# Editing an antibody against a nucleotidyltransferase-like protein

An arginine, set beside another in a surface loop, was the most distinctive residue of this site on a nucleotidyltransferase-like protein from Nocardiopsaceae. Its long side chain offered a positive charge at the tip and a hydrocarbon stem for packing. The binder was an antibody Fv. All structures and binding outcomes here were computed rather than measured.

Target sequence: MNTQLTLRQHPLIRALTELDLPVTDYVIAGSGPLLAHGIRDEVSDLDIVTRGPAWELAQTMGPLSTAPWEDVQRVLLRRGHLEVLNGWFPSTWDVDEFIDNRVVIDDLPFAPLDRVLQWKRTLGRAKDLDDIDAILRYLTRSPLPPTVHPSHP

Starting design: VH: QVQLVQSGAEVRKPGASVTVSCKTSGYTFTDYPLVWVRQAPGQGLEWMGVINPKHSAPYFAQKFKGRVTLTRDTSTSTVFMELSSLRSDDTAIYYCARTKFLNEDDEDSKILDFWGQGTLVTVSS VL: DIVMTQSPLSLPVTPGEAASISCRSSQSLLEDLLPDYVDWYLQKPGQSPQLLIYLTSKLHTGVPHRFSGSGSGTEFTLKISRVEAEDVGVYYCMQDDLPNTFGQGTKVEIK

Folding the sequences together gives this model.
């Protein structure tokens, strides 16, 4: 049996928890929910949508900049591997609703998979289409064929 | 020119509280977080916490949570550090320092580029 | 909290000698991602600390070129190529992940 990392043993999850952000004021978005559900074994970064005290604390930790899309601000930490944001794209997301509808996994707040599907469908990139297929197979318990050609982006 | 000027030495009994001020000048107060660091006699530097004066958003080392309060007054460009439930091992020089965020060649860092003169707090019965 | 361990804790030197101070972190948060970085501070006798080196190897403005820094992962080094009398004091490394932590300090003094 291969030893698997628990969610909290992943380096990026450890880096996030060391920030000591108030867990009621953020949600892990992007591809983070796929890691939490075991749909992916790895992610290259974490996207953390924050409000109130968590967003204010992030601005104490690093410099403020704008995200490349929408009127969203961000703080990049850990050499860009943690991206802390005060919003999410597309611009139709209500941050309070997004955070409050979190799913708690291993005491950490994640965006629900149905919300992950919504923004990945809007994005429509090749990577997002692959993620959509994996999420749908996970939700229906359909067998997932093994990947025969691993790619490194 | 950037200056951080701290309040004068304090003497307190165990169980009391103390407030040390750090008045800044020569830069835009709200653009730079302020760190507090202490140094017990003959000992090294110990990081205590940081406040962003733009939002009054503090972060503390675990050792000091619950005993340290950081506040600011933007009208006087001053940060205040209050340490409560004082013990004799809180005797130290307390420094404030300015955090400057750097971005060089896509590398982010933060440095403590200007320091106050230090404030001796003595806790004795 | 990341623990920073310096050695030696005391470093008596003769002027003109080289000096080397090491700093080790308890863990690398970027072992599989990016190199860790440290900053170096000098506290001269009776003074507040001052920045010498940031991002492991970059000299702060006005710092003499006899100072240099290097390292990656969990191992970092500050070197002084030829120690001068004005270099006496206590040298601290600091890692910049919150909560920031300092090494214990290395006291450099003239023999």
């Amino acid at each position: 049996m291969n030893t698997q990392l628990t969610l909290r043993q992943h380096p990026l999850i450890r880096a996030l928890t060391e920030l000591d952000l108030p867990v009621t004021d953020y949600v892990i978005a992007g591809s983070g929910p796929l890691l939490a559900h075991g749909i992916r074994d790895e992610v290259s970064d974490l996207d953390i949508v924050t409000r109130g005290p968590a967003w204010e604390l992030a601005q104490t930790m690093g410099p403020l900049s704008t995200a490349p899309w929408e009127d969203v601000q961000r703080v990049l930490l850990r050499r860009g591997h943690l991206e802390v944001l005060n919003g999410w794209f597309p611009s139709t997301w209500d941050v309070d609703e997004f955070i409050d509808n979190r799913v708690v996994i291993d005491d950490l707040p994640f965006a629900p998979l149905d919300r992950v599907l919504q923004w990945k469908r809007t994005l429509g990139r090749a990577k997002d289409l692959d993620d959509i297929d994996a999420i749908l197979r996970y939700l229906t318990r359909s067998p997932l064929p093994p990947t025969v050609h691993p790619s490194h982006p | 020119q950037v200056q951080l000027v701290q309040s004068g030495a304090e003497v307190r009994k165990p169980g009391a509280s103390v407030t040390v001020s750090c008045k800044t000048s020569g830069y835009t107060f709200t653009d730079y977080p302020l760190v507090w660091v202490r140094q017990a006699p003959g000992q090294g530097l110990e990081w205590m916490g940081v406040i962003n004066p733009k939002h009054s958003a503090p972060y503390f080392a675990q050792k000091f949570k619950g005993r340290v309060t950081l506040t600011r007054d933007t009208s006087t460009s001053t940060v205040f550090m209050e340490l409560s439930s004082l013990r004799s091992d809180d005797t130290a020089i307390y420094y404030c320092a300015r955090t400057k965020f750097l971005n060089e060649d896509d590398e982010d860092s933060k440095i403590l580029d200007f320091w106050g003169q230090g404030t001796l707090v003595t806790v004795s019965s | 909290d990341i623990v920073m361990t310096q050695s030696p804790l005391s470093l008596p030197v003769t002027p003109g000698e080289a000096a080397s101070i090491s700093c080790r972190s308890s863990q690398s948060l970027l072992e599989d991602l990016l190199p860790d970085y440290v900053d170096w501070y000098l506290q001269k006798p009776g003074q507040s600390p001052q920045l010498l080196i940031y991002l492991t190897s970059k000299l702060h403005t006005g710092v003499p070129h006899r100072f240099s820094g290097s390292g990656s992962g969990t191992e970092f080094t500050l070197k002084i190529s030829r120690v001068e009398a004005e270099d006496v004091g206590v040298y601290y490394c600091m890692q910049d992940d919150l909560p920031n932590t300092f090494g214990q300090g290395t006291k450099v003094e003239i023999k």

Numbering ran sequentially along each chain, without an antibody numbering scheme. Binder residues are marked heavy or light, and unmarked residues belong to the target. Each design was made from, and compared with, the best so far, called the template.

Initially, CDR-H2 lay against the target helix bearing E56, Q59 and T60, and heavy F101 covered M61, G62 and P63. The light chain met the loop arginines, R78 and R79, and nearby H81.

## 1. Heavy 58, light 30 and 34

With heavy P58T, light L30G and light L34I in place, predicted binding fell sharply. In the template, heavy P58 had grazed L57, light L30 had grazed both arginines, and light L34 had packed against R79 and H81. Exchanging proline and introducing glycine may have loosened the loops, but no reliable pose emerged to show it. The template was retained.

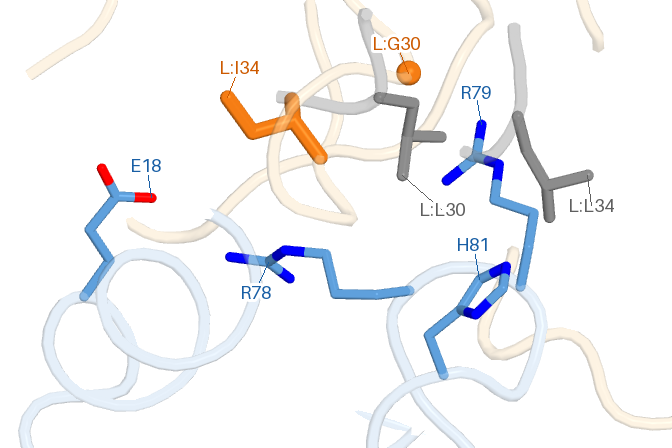
Light L34I and L30G near target R78, R79 and H81, with the variant overlaid on the earlier pose (old side chains gray, new ones orange, target residues blue). The close-ups each come from a single predicted structure, whose polar contacts are dashed; the text follows the consensus of the predictions, so the two can differ.

## 2. Heavy 55, light 29

Once the binder acquired heavy H55N and light L29F, the complex was predicted to be less stable. Heavy H55 had rested on E56 and Q59 and hydrogen-bonded to Q59, whereas light L29 had no lasting contact. Asparagine can hydrogen-bond but lacks histidine's ring, so packing may have suffered. The new pose was uncertain, and neither edit was kept.

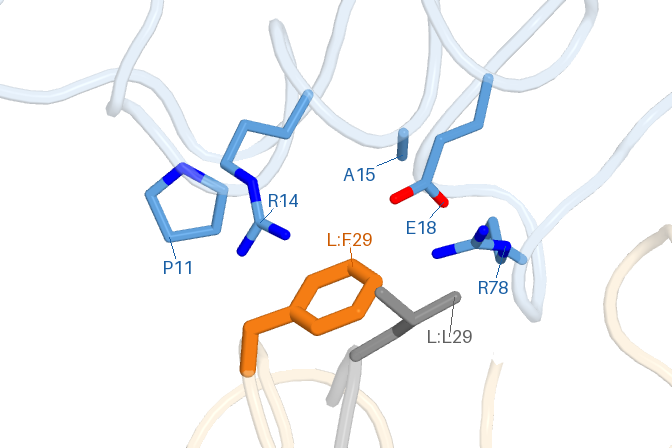
Light L29F near target P11, R14, A15, E18 and R78.

## 3. Heavy 55, light 32

The modelled consequence of heavy H55N with light D32P was weakened binding, and the template stood. Light D32 had made no stable contact, although proline could have reshaped CDR-L1. The variant could not be placed with confidence. A second loss involving heavy H55N cast suspicion on that edit without isolating it.

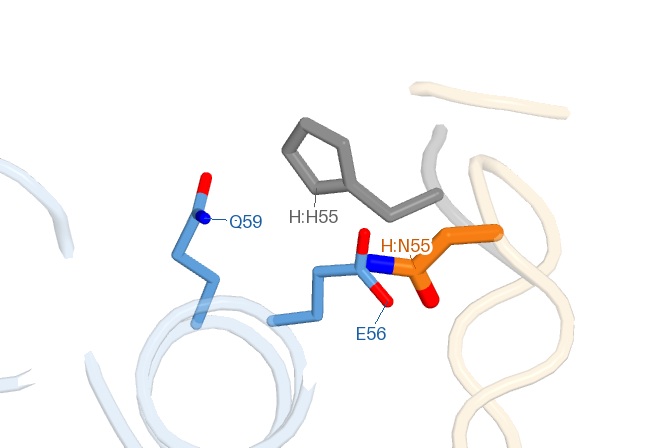
Heavy H55N beside target E56 and Q59.

## 4. Heavy 55 and 58, light 37

For heavy H55L, heavy P58F and light Y37D, the computed effect on binding was strongly unfavorable. Leucine could not reproduce the hydrogen bond from heavy H55 to Q59, and phenylalanine added bulk where proline had only brushed L57. Aspartate offered R79 an opposite charge but removed the ring that had packed against it. Without a dependable pose, these costs remained conjectural. The design was discarded.

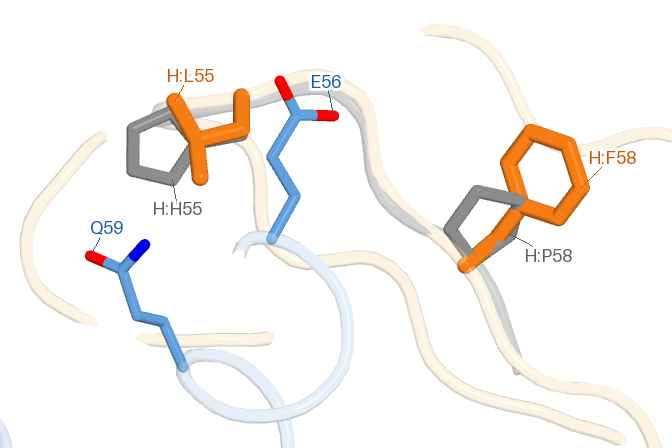
Heavy H55L and P58F near target E56 and Q59, with the variant overlaid on the earlier pose.

## 5. Heavy 57, light 34

The heavy A57G, light L34V variant was predicted to bind far worse and was dropped. Heavy A57 had packed on E56 while its backbone hydrogen-bonded to T60. Glycine removed the methyl group and may have made that backbone too mobile. Valine shortened the side chain facing R79 and H81, but the pose was unresolved and neither edit could be blamed alone.

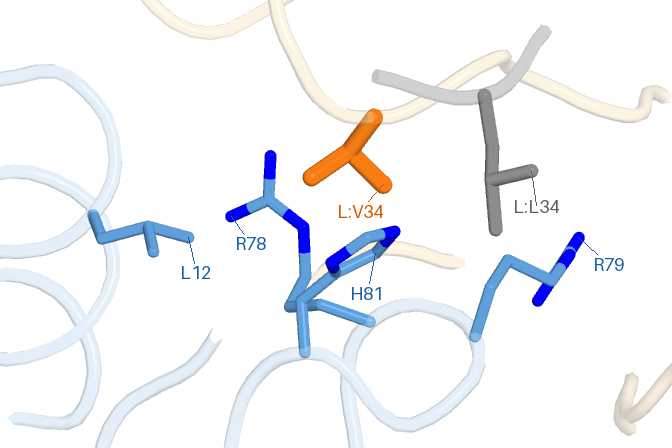
Light L34V near target L12, R78, R79 and H81.

## 6. Heavy 33, light 97

With heavy P33D and light D97E in place, modelled binding dropped steeply, leaving the template unchanged. Light D97 had packed against R78 and formed a salt bridge with it, and glutamate preserved the charge at a longer reach. Aspartate introduced a charge where heavy P33 had skimmed T60. Either could have disturbed the fit, but no trustworthy pose was obtained.

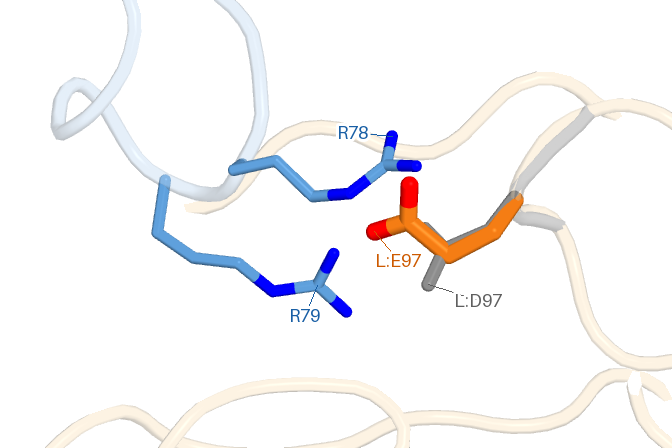
Light D97E beside target R78 and R79, with the variant overlaid on the earlier pose.

## 7. Heavy 101, light 37

Given heavy F101I and light Y37R, the complex was expected to be much less stable. Branched isoleucine was probably a poor substitute for the flat ring spread over M61, G62 and P63. Arginine brought a like charge to where light Y37 had packed on R79. The pose was too uncertain to confirm either explanation, and both edits were discarded.

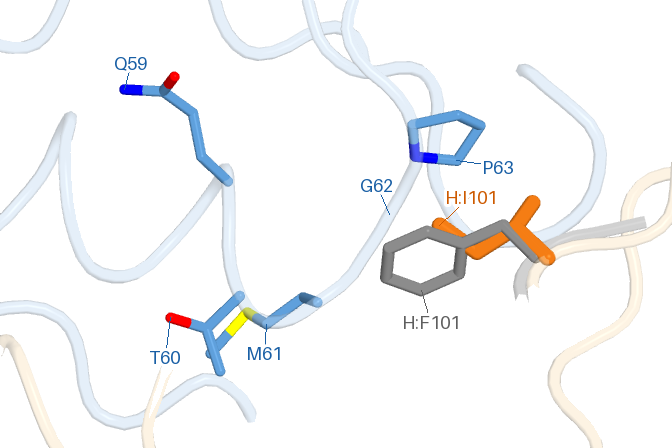
Heavy F101I near target Q59 to P63, with the variant overlaid on the earlier pose.

## 8. Heavy 109, light 29 and 34

The predicted consequence of heavy S109L, light L29F and light L34V was strengthened binding, and this design became the template. Two positions that had lacked stable contacts now engaged the target: heavy L109 packed on R79, and light F29 on R78 and R79. Light V34 kept R79 but lost H81. Heavy D108 also gained packing on L77 and hydrogen bonds to the backbone of both arginines.

Nonpolar groups plausibly suited the arginine stems. Both light edits had appeared in losing designs, however, so their value may have depended on the accompanying edits.

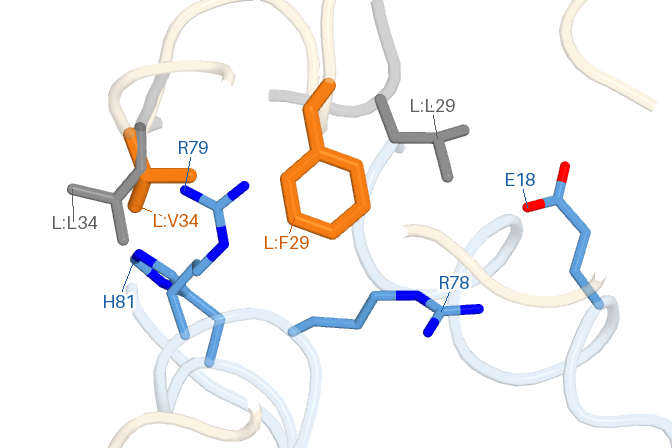
Light L34V and L29F near target E18, R78, R79 and H81.

## 9. Heavy 58 and 107

For heavy P58A with heavy E107S, the computed effect was favorable, and both were carried forward. Alanine grazed L57 as proline had. Heavy E107 had only brushed R79, and serine lightly touched P63 and L76 as well. A smaller side chain may have let CDR-H3 settle closer, but such faint contacts did not explain the gain.

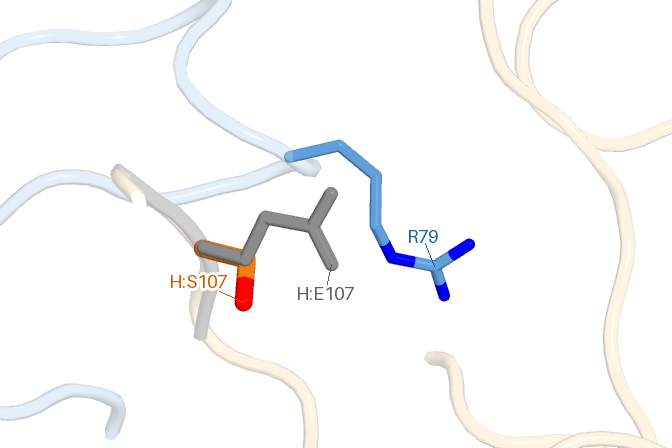
Heavy E107S beside target R79.

## 10. Heavy 108, light 29

The heavy D108Q, light F29L variant was predicted to bind much worse and was set aside. Glutamine kept the hydrogen bond to the R78 backbone and packed on that residue, but lost L77 and the bond to R79. Light L29 left both arginines for R14. Packing also disappeared between heavy D106 and L76, heavy L109 and R79, and light E31 and P11. The short carboxylate, the aromatic ring or both had apparently supported the surrounding interface.

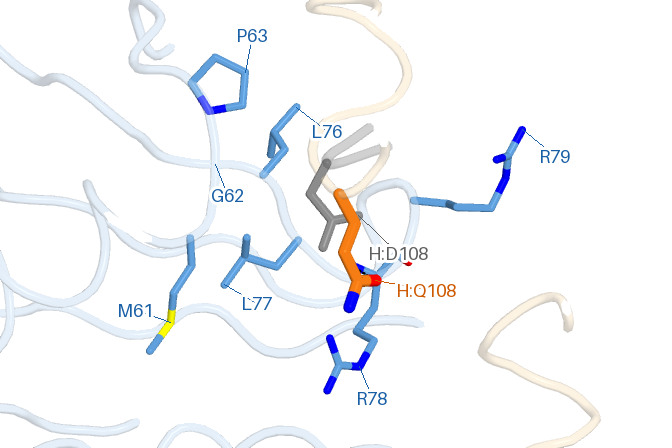
Heavy D108Q near target M61 to P63 and L76 to R79.

## 11. Heavy 104 and 106

With heavy E104P and heavy D106L in place, predicted binding rose, giving a new template. Proline brushed P63, S65 and L76, where glutamate had held no contact. Leucine gave up the packing on L76 and the backbone bond to G80 made by heavy D106, and heavy D108 lost its bond to R79. Heavy S107, however, now packed on L76 and hydrogen-bonded to the backbone of L76 and L77. The benefit therefore seemed indirect, perhaps arising from a better-shaped CDR-H3.

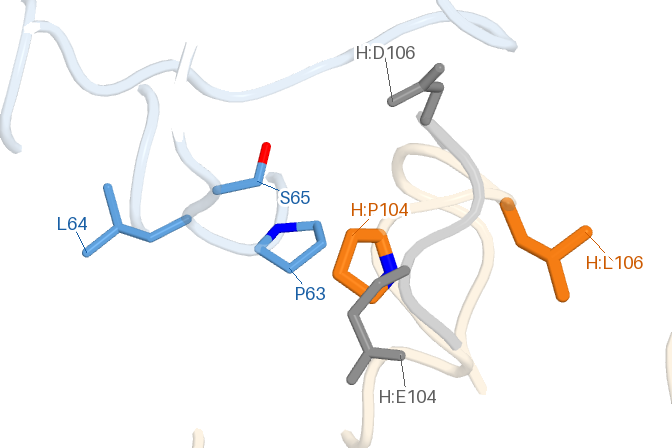
Heavy D106L and E104P near target P63, L64 and S65, with the old binder overlaid on the new pose.

## 12. Heavy 33 and 55

After the binder acquired heavy P33N and heavy H55N, the modelled complex was far less stable, and the template remained. Heavy N33 hydrogen-bonded to the backbone of T60, and heavy N55 added a bond to the E56 backbone while retaining its packing there. Yet the pose shifted. T60 lost its packing with heavy V50 and its bond to heavy A57, and heavy S107 lost its bond to L76. The new bonds apparently did not repay these losses.

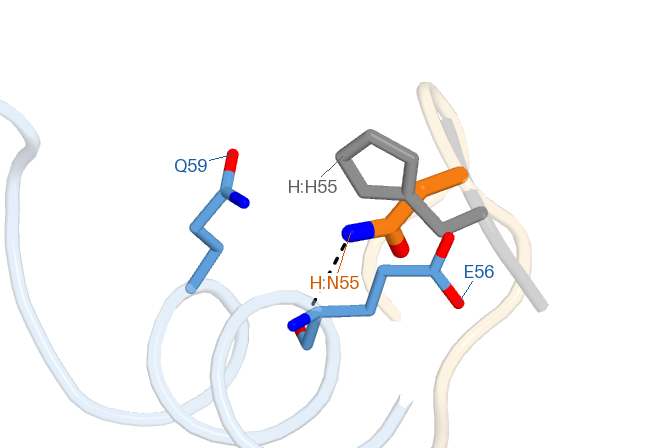
Heavy H55N beside target E56 and Q59.

## 13. Heavy 104, light 98

The expected consequence of heavy P104W and light L98R was greatly weakened binding, so neither was kept. Tryptophan packed more fully on P63, but arginine abandoned the nonpolar contact with M61 and merely grazed the like-charged R78. Backbone bonds formed from heavy L106 to G80 and from light D97 to R78, while the T60 and L76 contacts lost in design 12 vanished again. Added bulk or misplaced charge may have unseated them.

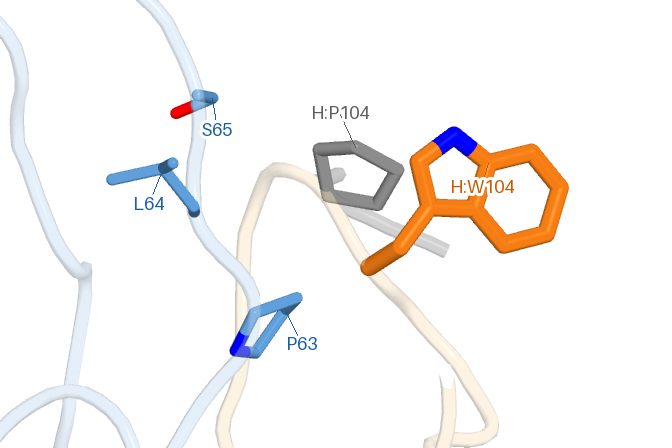
Heavy P104W beside target P63, L64 and S65.

## 14. Heavy 59, light 36

For heavy Y59W with light D36W, the computed effect was roughly neutral, and the template was retained. Heavy W59 kept M61, moved its hydrogen bond from the backbone of E18 to that of L19, and packed on L57 instead of L19. Light W36 turned a glancing contact with R79 into packing, while light F29 gained P11 and light L30 gained R78. These gains were seemingly offset as heavy D108 lost its hydrogen bond and salt bridge to R78, and heavy L109 left R79.

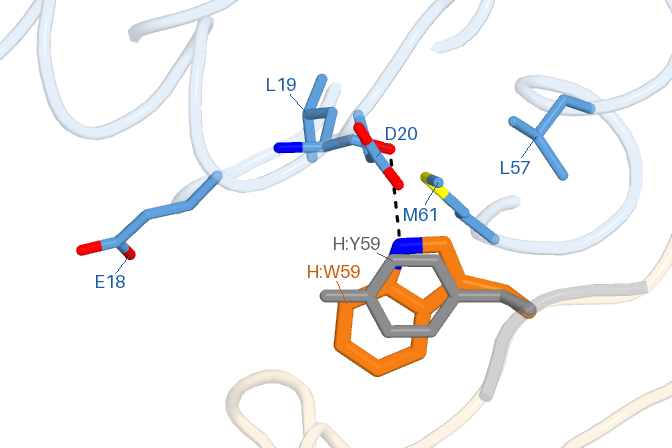
Heavy Y59W near target E18, L19, D20, L57 and M61.

## 15. Heavy 109, light 33

The heavy L109R, light L33R variant showed no clear predicted gain or loss and was not adopted. Heavy R109 still packed on R79 despite the like charge, suggesting that its stem could stand in for leucine. Light position 33 stayed peripheral, brushing S44 and H81 instead of P11 and H81. New hydrogen bonds from heavy D108 to R79 and light L98 to R78 may have balanced the loss of the heavy D108 salt bridge, the heavy S107 bond to L77 and light V34's regained packing on H81.

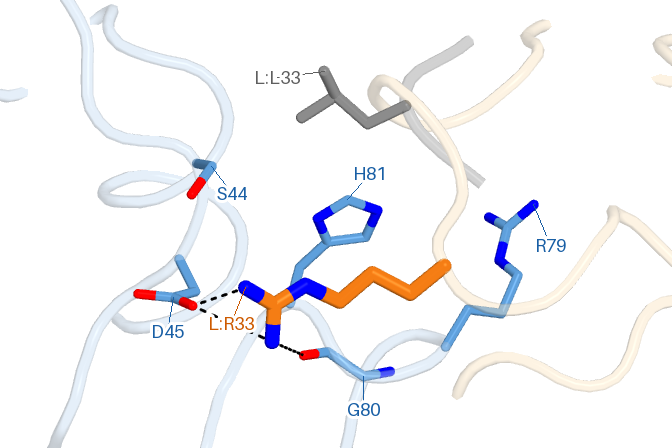
Light L33R near target S44, D45, R79, G80 and H81, with the old binder overlaid on the new pose.

## 16. Heavy 33 and 105, light 35

With heavy P33N, heavy D105N and light P35E in place, predicted binding fell, and the template stood. Heavy N33 hydrogen-bonded to the backbone of Q59 and T60, heavy N105 newly grazed S65, R74 and L76, and light E35 preserved the backbone bond to R79. Heavy Y59 gained packing on L57, as did heavy P104 on P63. However, heavy V50 and A57 again lost T60, and heavy S107 lost its bond to L77. As in design 12, asparagine at heavy 33 may have competed with the existing hold on T60.

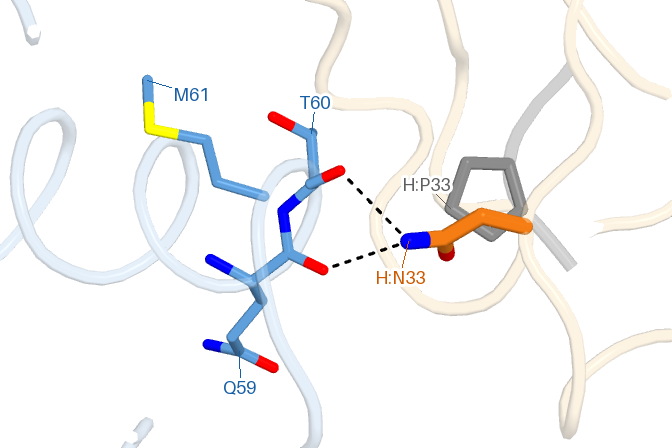
Heavy P33N beside target Q59, T60 and M61.

## What the predictions favored

Design 11 was the best overall, combining heavy P58A, E104P, D106L, E107S and S109L with light L29F and L34V. It was predicted to bind far better than the starting antibody, with moderate confidence in the modelled interface.

Final design: VH: QVQLVQSGAEVRKPGASVTVSCKTSGYTFTDYPLVWVRQAPGQGLEWMGVINPKHSAAYFAQKFKGRVTLTRDTSTSTVFMELSSLRSDDTAIYYCARTKFLNPDLSDLKILDFWGQGTLVTVSS VL: DIVMTQSPLSLPVTPGEAASISCRSSQSFLEDLVPDYVDWYLQKPGQSPQLLIYLTSKLHTGVPHRFSGSGSGTEFTLKISRVEAEDVGVYYCMQDDLPNTFGQGTKVEIK

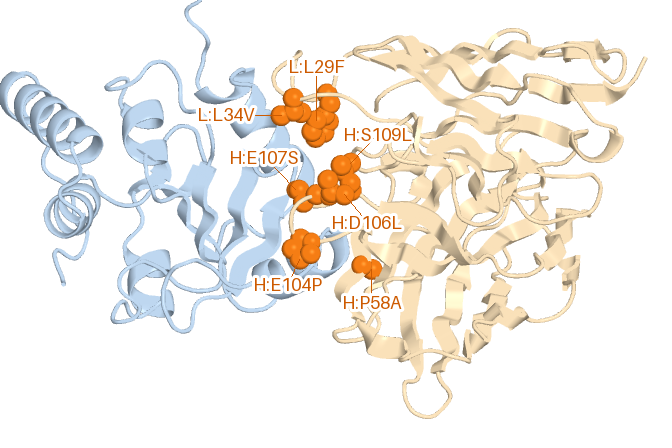
The final complex, with the target pale blue, the binder pale orange and side chains differing from the start as orange spheres.

Because edits always came in groups, preferences at single positions remained inferences. Around R78 and R79, the predictions favored packing surfaces: an aromatic ring at light 29 and aliphatic groups at light 34 and heavy 109, where arginine was also tolerated. Short polar side chains suited heavy 107 and 108, which bonded to the backbone between L76 and G80, with heavy D108 also pairing with the charge of R78. Proline at heavy 104 and leucine at heavy 106 may have helped to position them.

Along the helix, the predictions favored keeping heavy V50, N52, H55 and A57 against E56, Q59 and T60. M61 was best served by aromatic rings at heavy 59 and 101 and by leucine at light 98. At the edge, light L30 packed on P11, L12 and H81, while light E31 and heavy K65 supplied opposite charges to R14 and D20.

The predictions argued against polar replacements for heavy P33, replacing heavy H55, and a charge at light 98. Above all, they disfavored new hydrogen bonds or larger side chains that came at the cost of the established hold on T60 and the L76–L77 backbone.